Designing a nanobody against a DUF4326 domain-containing protein

The surface covered by the binder centred on a run of beta strands, with neighbouring loops that offered arginines and aromatic side chains. It belonged to a DUF4326 domain-containing protein from Acetobacteraceae, and the sequence used may represent one domain of that protein.

Target: MTMPDAPRRIQLRRTKGWRMPEGAVSVARPTKWGNRCRVEHVQGIGWCCTDVSTGTSTTAAGPREAHAMAVERHRADVMAQPDLVVAAKRELRGKDLGCWCPESMPCHADVWLEVANG

Starting nanobody: QVQLQESGGGLVQAGGSLRLSCAASGRTFSNYAMGWFRQAPGKEREFVTAITPDGSFTNYADSVKGRFTISRDNAKNTAYLQMNSLKPEDTAVYYCAGPAEDEDADFSDLAYWGQGTQVTVSS

Predicted starting complex, target first:
């Protein structure tokens, strides 16, 4: 008997014809699984990580650093909420998780994969 | 759904001032950067200015630097453009714009635009 493939991260796309694979769950905002921080590049300013609860923006040296900052802030926020962790183990376990972040970047969905399946 | 609505445009003499407003709805305004763009007749839409979600950083096109000031009031879901020392070359339709919901949206890949407000500067 072979082990089933581990659940993985899926990049959400806006391209015409793209659809979420059956059984996958989006963890993008506005779901309750949404990233604690929003990462964006602002013309002439640079890469920013903005805390969605406080509105505070922090600039980073580049896109990877901004995404890493967002992940670490999201991890801290999730681990402070035991009820949300319990919900993730119930609702997200074994499911592929969709988010907007490029596949090459760290993403808050990685936190949810760890929490739900660990 | 996200909506952006500009106001405050009009006719003004060269050297004068105008203040544009951009009212936003349909999402948590304070989580998103905002920008102003303009389009003169027969020209491409061009970047004017941008502001970070908390207002701590701004950027201006060279042509408006020192004359225009972007600001935002997150409690009122509104961005502003104070335009001083206006020149006939500033005549354009002015648009506020905001980024897509994507986690790493590039500001140049803007998803939401207002309808625009006309600014006309007479010599």
């Amino acid at each position: 008997m072979t082990m089933p493939d581990a659940p993985r991260r899926i990049q959400l796309r806006r391209t015409k014809g793209w659809r979420m694979p059956e059984g996958a769950v989006s963890v993008a905002r506005p779901t309750k699984w949404g990233n604690r921080c929003r990462v964006e590049h602002v013309q002439g300013i640079g890469w920013c990580c903005t805390d969605v609860s406080t509105g505070t923006s922090t600039t980073a040296a580049g896109p990877r650093e901004a995404h890493a900052m967002a992940v670490e802030r999201h991890r801290a926020d999730v681990m402070a909420q035991p009820d949300l962790v319990v919900a993730a183990k119930r609702e997200l376990r074994g499911k592929d998780l969709g988010c907007w972040c490029p596949e090459s970047m760290p993403c808050h969905a990685d936190v949810w994969l760890e929490v739900a399946n660990g | 759904q996200v909506q952006l609505q500009e106001s405050g445009g009009g006719l003004v003499q060269a050297g004068g001032s105008l203040r544009l407003s951009c009212a936003a709805s349909g999402r948590t305004f304070s989580n998103y950067a905002m920008g102003w763009f303009r389009q003169a007749p027969g020209k491409e839409r061009e970047f004017v200015t941008a502001i970070t979600p908390d207002g701590s950083f701004t950027n201006y096109a060279d042509s408006v630097k020192g004359r225009f000031t972007i600001s935002r009031d997150n409690a009122k879901n509104t961005a502003y453009l104070q335009m001083n020392s206006l020149k006939p070359e500033d005549t354009a339709v002015y648009y506020c714009a905001g980024p897509a919901e994507d986690e790493d949206a590039d500001f140049s890949d803007l998803a939401y635009w207002g309808q625009g407000t006309q600014v006309t500067v007479s010599s």

Residues were numbered sequentially along each chain, without an antibody numbering scheme. All structures and binding effects here were model predictions, and experiments might show something different.

In the starting design, the binder's CDR1 lay against target R38, E40, V42 and V52, while CDR2 covered I45, T50 and T56 to T59. The acidic CDR3 formed salt bridges with target R14 and R29 and backbone hydrogen bonds with V39 and H41. Each candidate was made from, and compared with, the best design so far, called the baseline.

The first candidate, E103Y/A105R in CDR3, ranked worse. Binder E103 had formed a salt bridge with target R29, and A105 had paired with the backbone of H41. The candidate could not be placed reliably. Losing an acid and adding a base near target arginines may have been unfavourable, but the two changes were not separated.

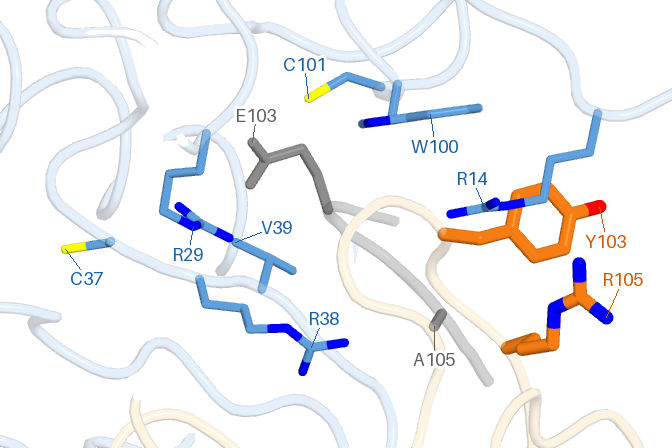
E103Y/A105R laid onto the earlier pose near target R14, R29 and R38, with old side chains gray, new ones orange and target residues blue. These views use one predicted model apiece and draw its polar contacts as dashes; the discussion ignores those that don't recur across predictions.

T52L/F57L in CDR2 ranked better and became the baseline. Binder T52 had touched target I45, whereas leucine also reached C48 and S57. Binder L57 kept the contact with I45 but lost the one with T59. A larger nonpolar side chain at 52 plausibly filled this patch better, although the gain belonged to the pair.

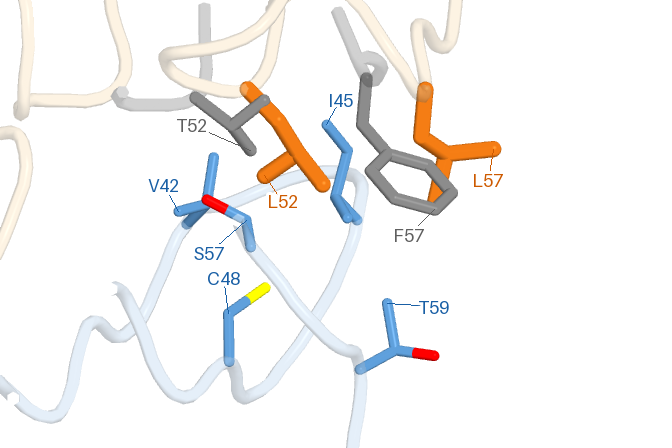
T52L/F57L with target I45, C48, S57 and T59.

D106Y in CDR3 was predicted to diminish binding. In the baseline model, where this loop sat differently than at the start, the aspartate hydrogen-bonded to the backbones of target V39 and W100. Tyrosine instead lay against W47, P63, H67, P102 and M105, and binder A33 lost its bond to target E40. The new packing apparently did not repay the lost hydrogen bonds.

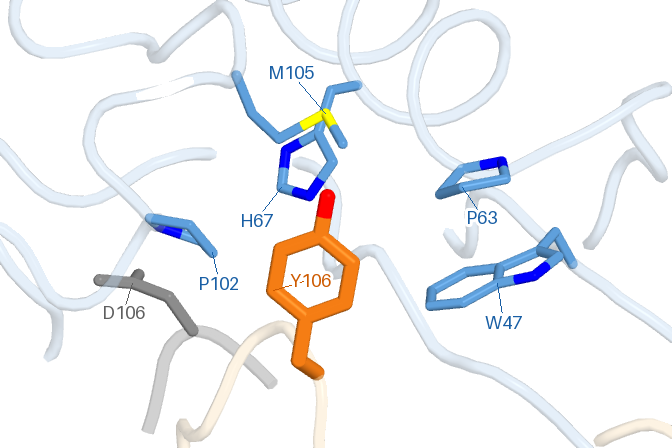
D106Y with target W47, H67 and P102, the old binder laid onto the new pose.

S108H, also in CDR3, ranked far worse. The serine had paired with the backbones of target V39 and H41 and hydrogen-bonded to E40, but histidine only grazed them. Its ring was probably too bulky for such a close approach to the strand.

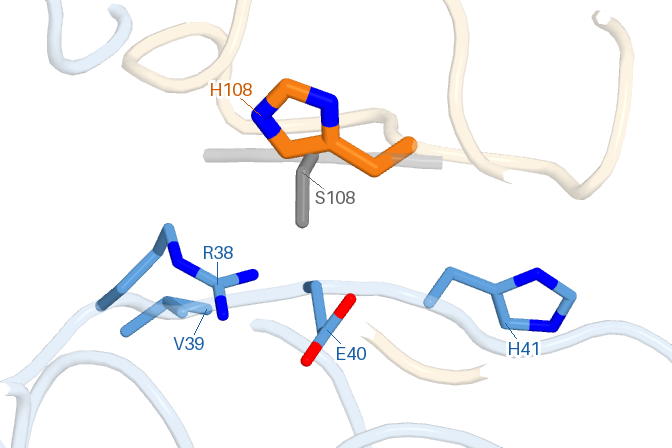
S108H with target R38, V39, E40 and H41.

With D102E/D104A in CDR3, predicted binding was greatly diminished. Binder D102 had formed a salt bridge with target R14, and D104 had rested on R29. Both replacements made only faint contact, and the binder shifted. Keeping the charge at 102 did not preserve the bridge, though either change could have caused the shift.

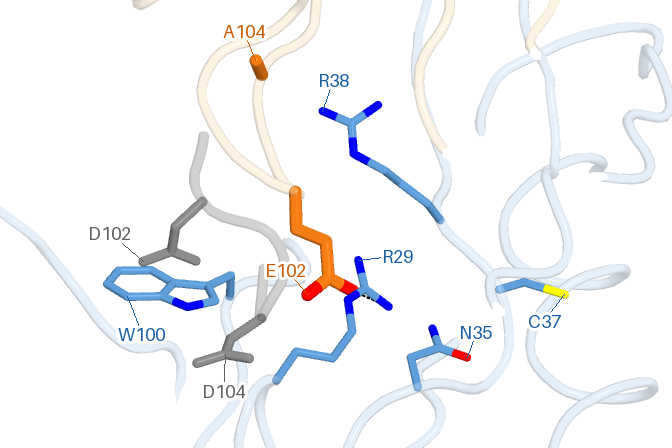
D102E/D104A with target R29, R38 and W100, the old binder laid onto the new pose.

N31I in CDR1 was predicted to boost binding and was carried forward. The asparagine had touched target V52 and taken part in hydrogen bonds with R38 and V52. Isoleucine kept only the packing on V52, while binder D54 gained contact with target S57. A nonpolar side chain may have suited the valine, but the contacts alone did not explain the gain.

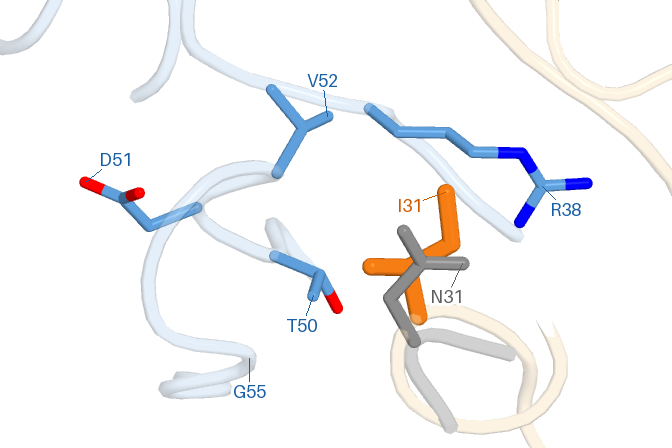
N31I with target R38, T50 and V52.

I31M/P53I, spanning CDR1 and CDR2, ranked far worse. Binder I31 had rested on target V52, and P53 on T50 and S57, but the candidate had no trustworthy placement. Removing the proline may have loosened CDR2, although the methionine could also have been responsible.

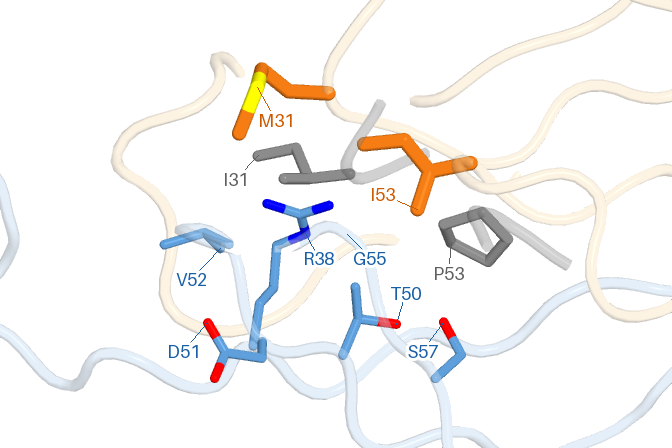
I31M/P53I with target T50, V52 and S57.

A50F in CDR2 sharply diminished predicted binding. The alanine had sat against target I45, whereas phenylalanine met V42 and Q43. There was probably too little room for a ring where the methyl group had fitted.

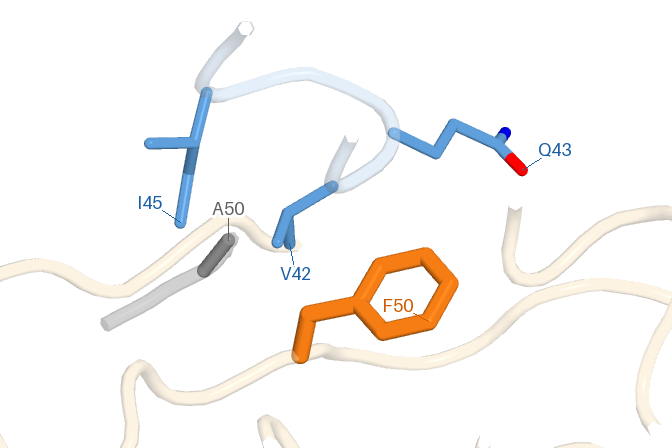
A50F with target V42, Q43 and I45.

L52T/E103Y ranked worse. Back at threonine, binder position 52 kept target I45 but lost C48 and S57. At 103, a marginal contact with R29 gave way to equally marginal ones with R38 and V39. This was consistent with a benefit from L52, without isolating it.

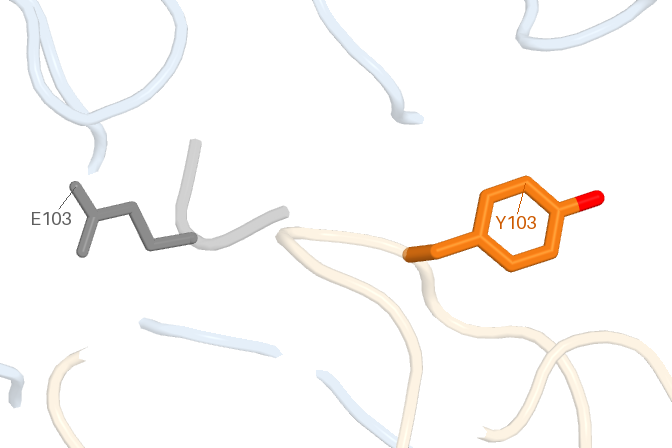
E103Y, with the old binder laid onto the new pose and no target residue close enough to draw.

E103D/A105Y in CDR3 ranked better, giving a new baseline. Binder E103 and A105 had scarcely reached the target in the preceding model. D103 now formed a salt bridge with target R14, hydrogen-bonded through its backbone to R29 and R38, and lay against W100. Y105 nestled among V39, W47, H67, C101 and P102, and binder E101 also engaged R14. The shorter acid and the aromatic ring seemed to suit adjacent basic and largely nonpolar patches, but their shares of the gain were unknown.

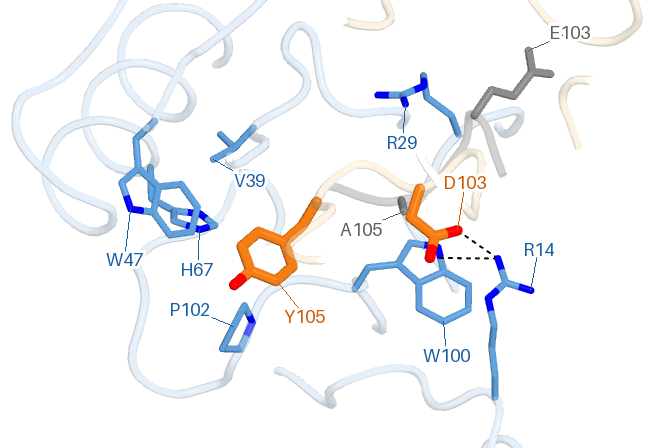
E103D/A105Y with target R14, R29, W47, H67 and P102, the old binder laid onto the new pose.

D104Y in CDR3 was predicted to diminish binding. The aspartate had formed a salt bridge with target R29, touched N35 and paired with the backbone of V39. Tyrosine merely brushed V39 and W100. Together with the earlier candidate containing D104A, this suggested that an acid suited the position.

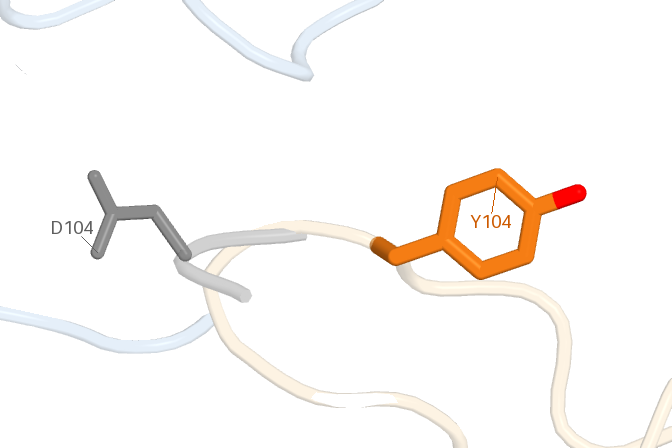
D104Y, with the old binder laid onto the new pose and no target residue close enough to draw.

L57F/D109N, in CDR2 and CDR3, ranked worse. Phenylalanine packed on target I45, which leucine had only skimmed. Binder D109, however, had hydrogen-bonded to target H41 and the backbone of Q43, and asparagine held no lasting contact. Binder D103 also lost its bridge to R14, while D104 gained one. The charge at 109 may have helped seat the loop, but it was not tested alone.

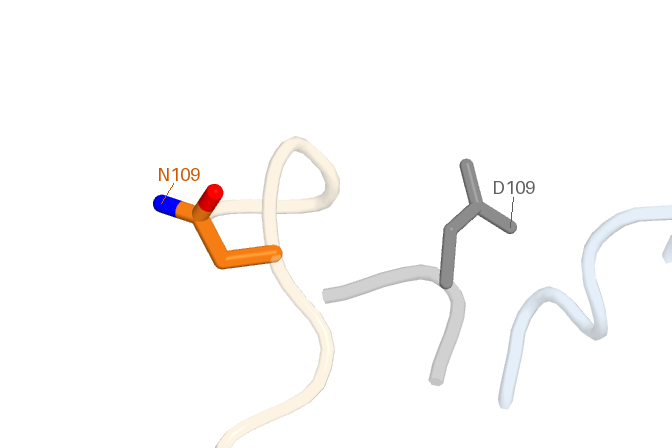
D109N, with the old binder laid onto the new pose and no target residue close enough to draw.

I31T/A33P in CDR1 ranked far worse. Threonine kept the contact with target V52 and added G55 and a backbone hydrogen bond to R38. Proline touched E40 and V42 but lacked the alanine's backbone bond to E40. Since proline has no amide hydrogen to donate, it was the likelier cause, though both changes came together.

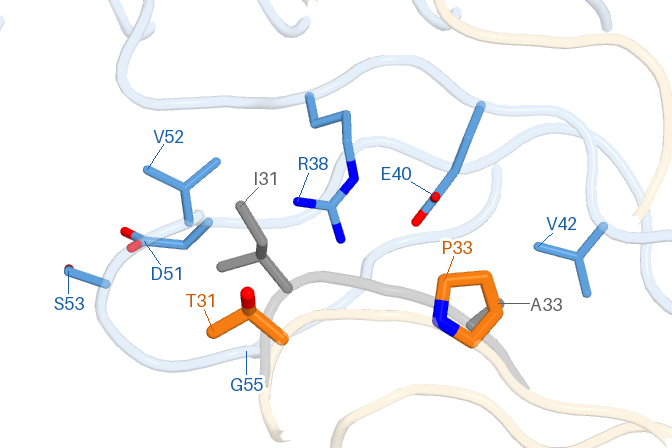
I31T/A33P with target R38, E40, V42 and V52.

D103G in CDR3 diminished predicted binding. Glycine retained none of the aspartate's contacts with target R14, R29, R38 and W100. This single change showed that D103 mattered in the model, probably through its charge and its effect on loop shape.

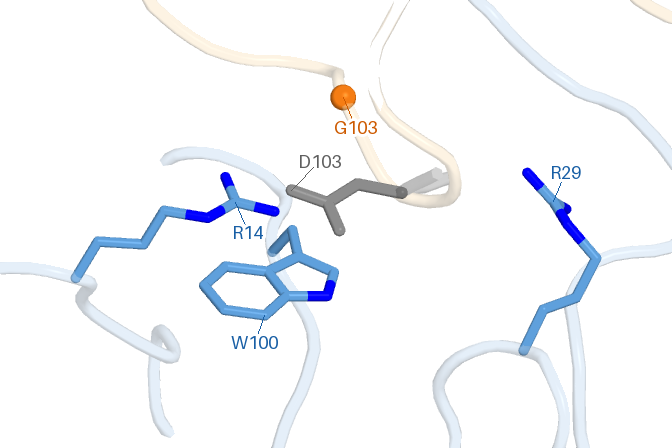
D103G with target R14, R29 and W100.

S30F in CDR1 ranked better and was kept. The serine had hardly reached target G55, whereas phenylalanine lay across S53, T54 and G55. These small residues probably left an open surface for the ring to cover.

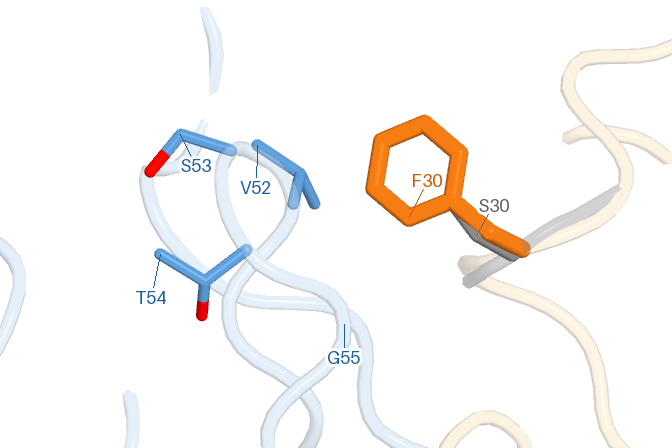
S30F with target V52, S53, T54 and G55.

The best design overall carried S30F/N31I/T52L/F57L/E103D/A105Y. It ranked far better than the starting design, and its interface was predicted with confidence.

Final nanobody: QVQLQESGGGLVQAGGSLRLSCAASGRTFFIYAMGWFRQAPGKEREFVTAILPDGSLTNYADSVKGRFTISRDNAKNTAYLQMNSLKPEDTAVYYCAGPAEDDDYDFSDLAYWGQGTQVTVSS

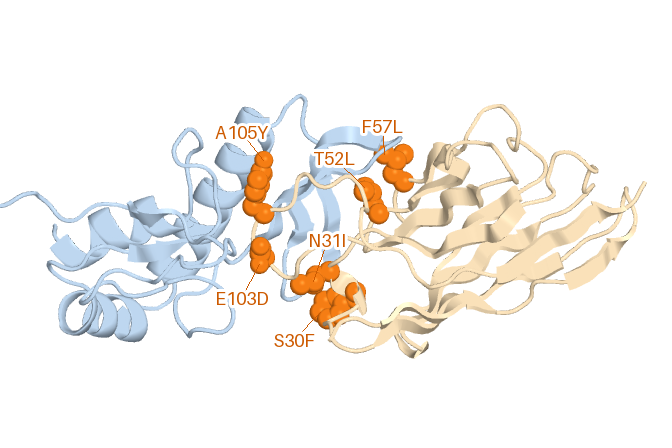
The whole final complex, with the target pale blue, the binder pale orange and side chains that differ from the start as orange spheres.

The predictions favoured an acidic CDR3, with binder positions 101 to 104 facing target R14 and R29, D106 pairing with R38, and D109 beside H41 and Q43. They also favoured nonpolar packing in particular places: binder F30 over target S53 to G55, I31 on V52, L52 on I45 and C48, and Y105 among V39, W47, H67 and P102. Support for L52 and Y105 came only from paired changes.

Backbone hydrogen bonds to the target strand from R38 to H41, including that of binder A33 to E40, appeared worth preserving. The predictions argued against bulky rings at binder positions 50 and 108, and against replacing the aspartates at 103, 104 and 106 with the uncharged residues tried. Less certainly, they also argued against proline at 33, arginine at 105 and the loss of P53.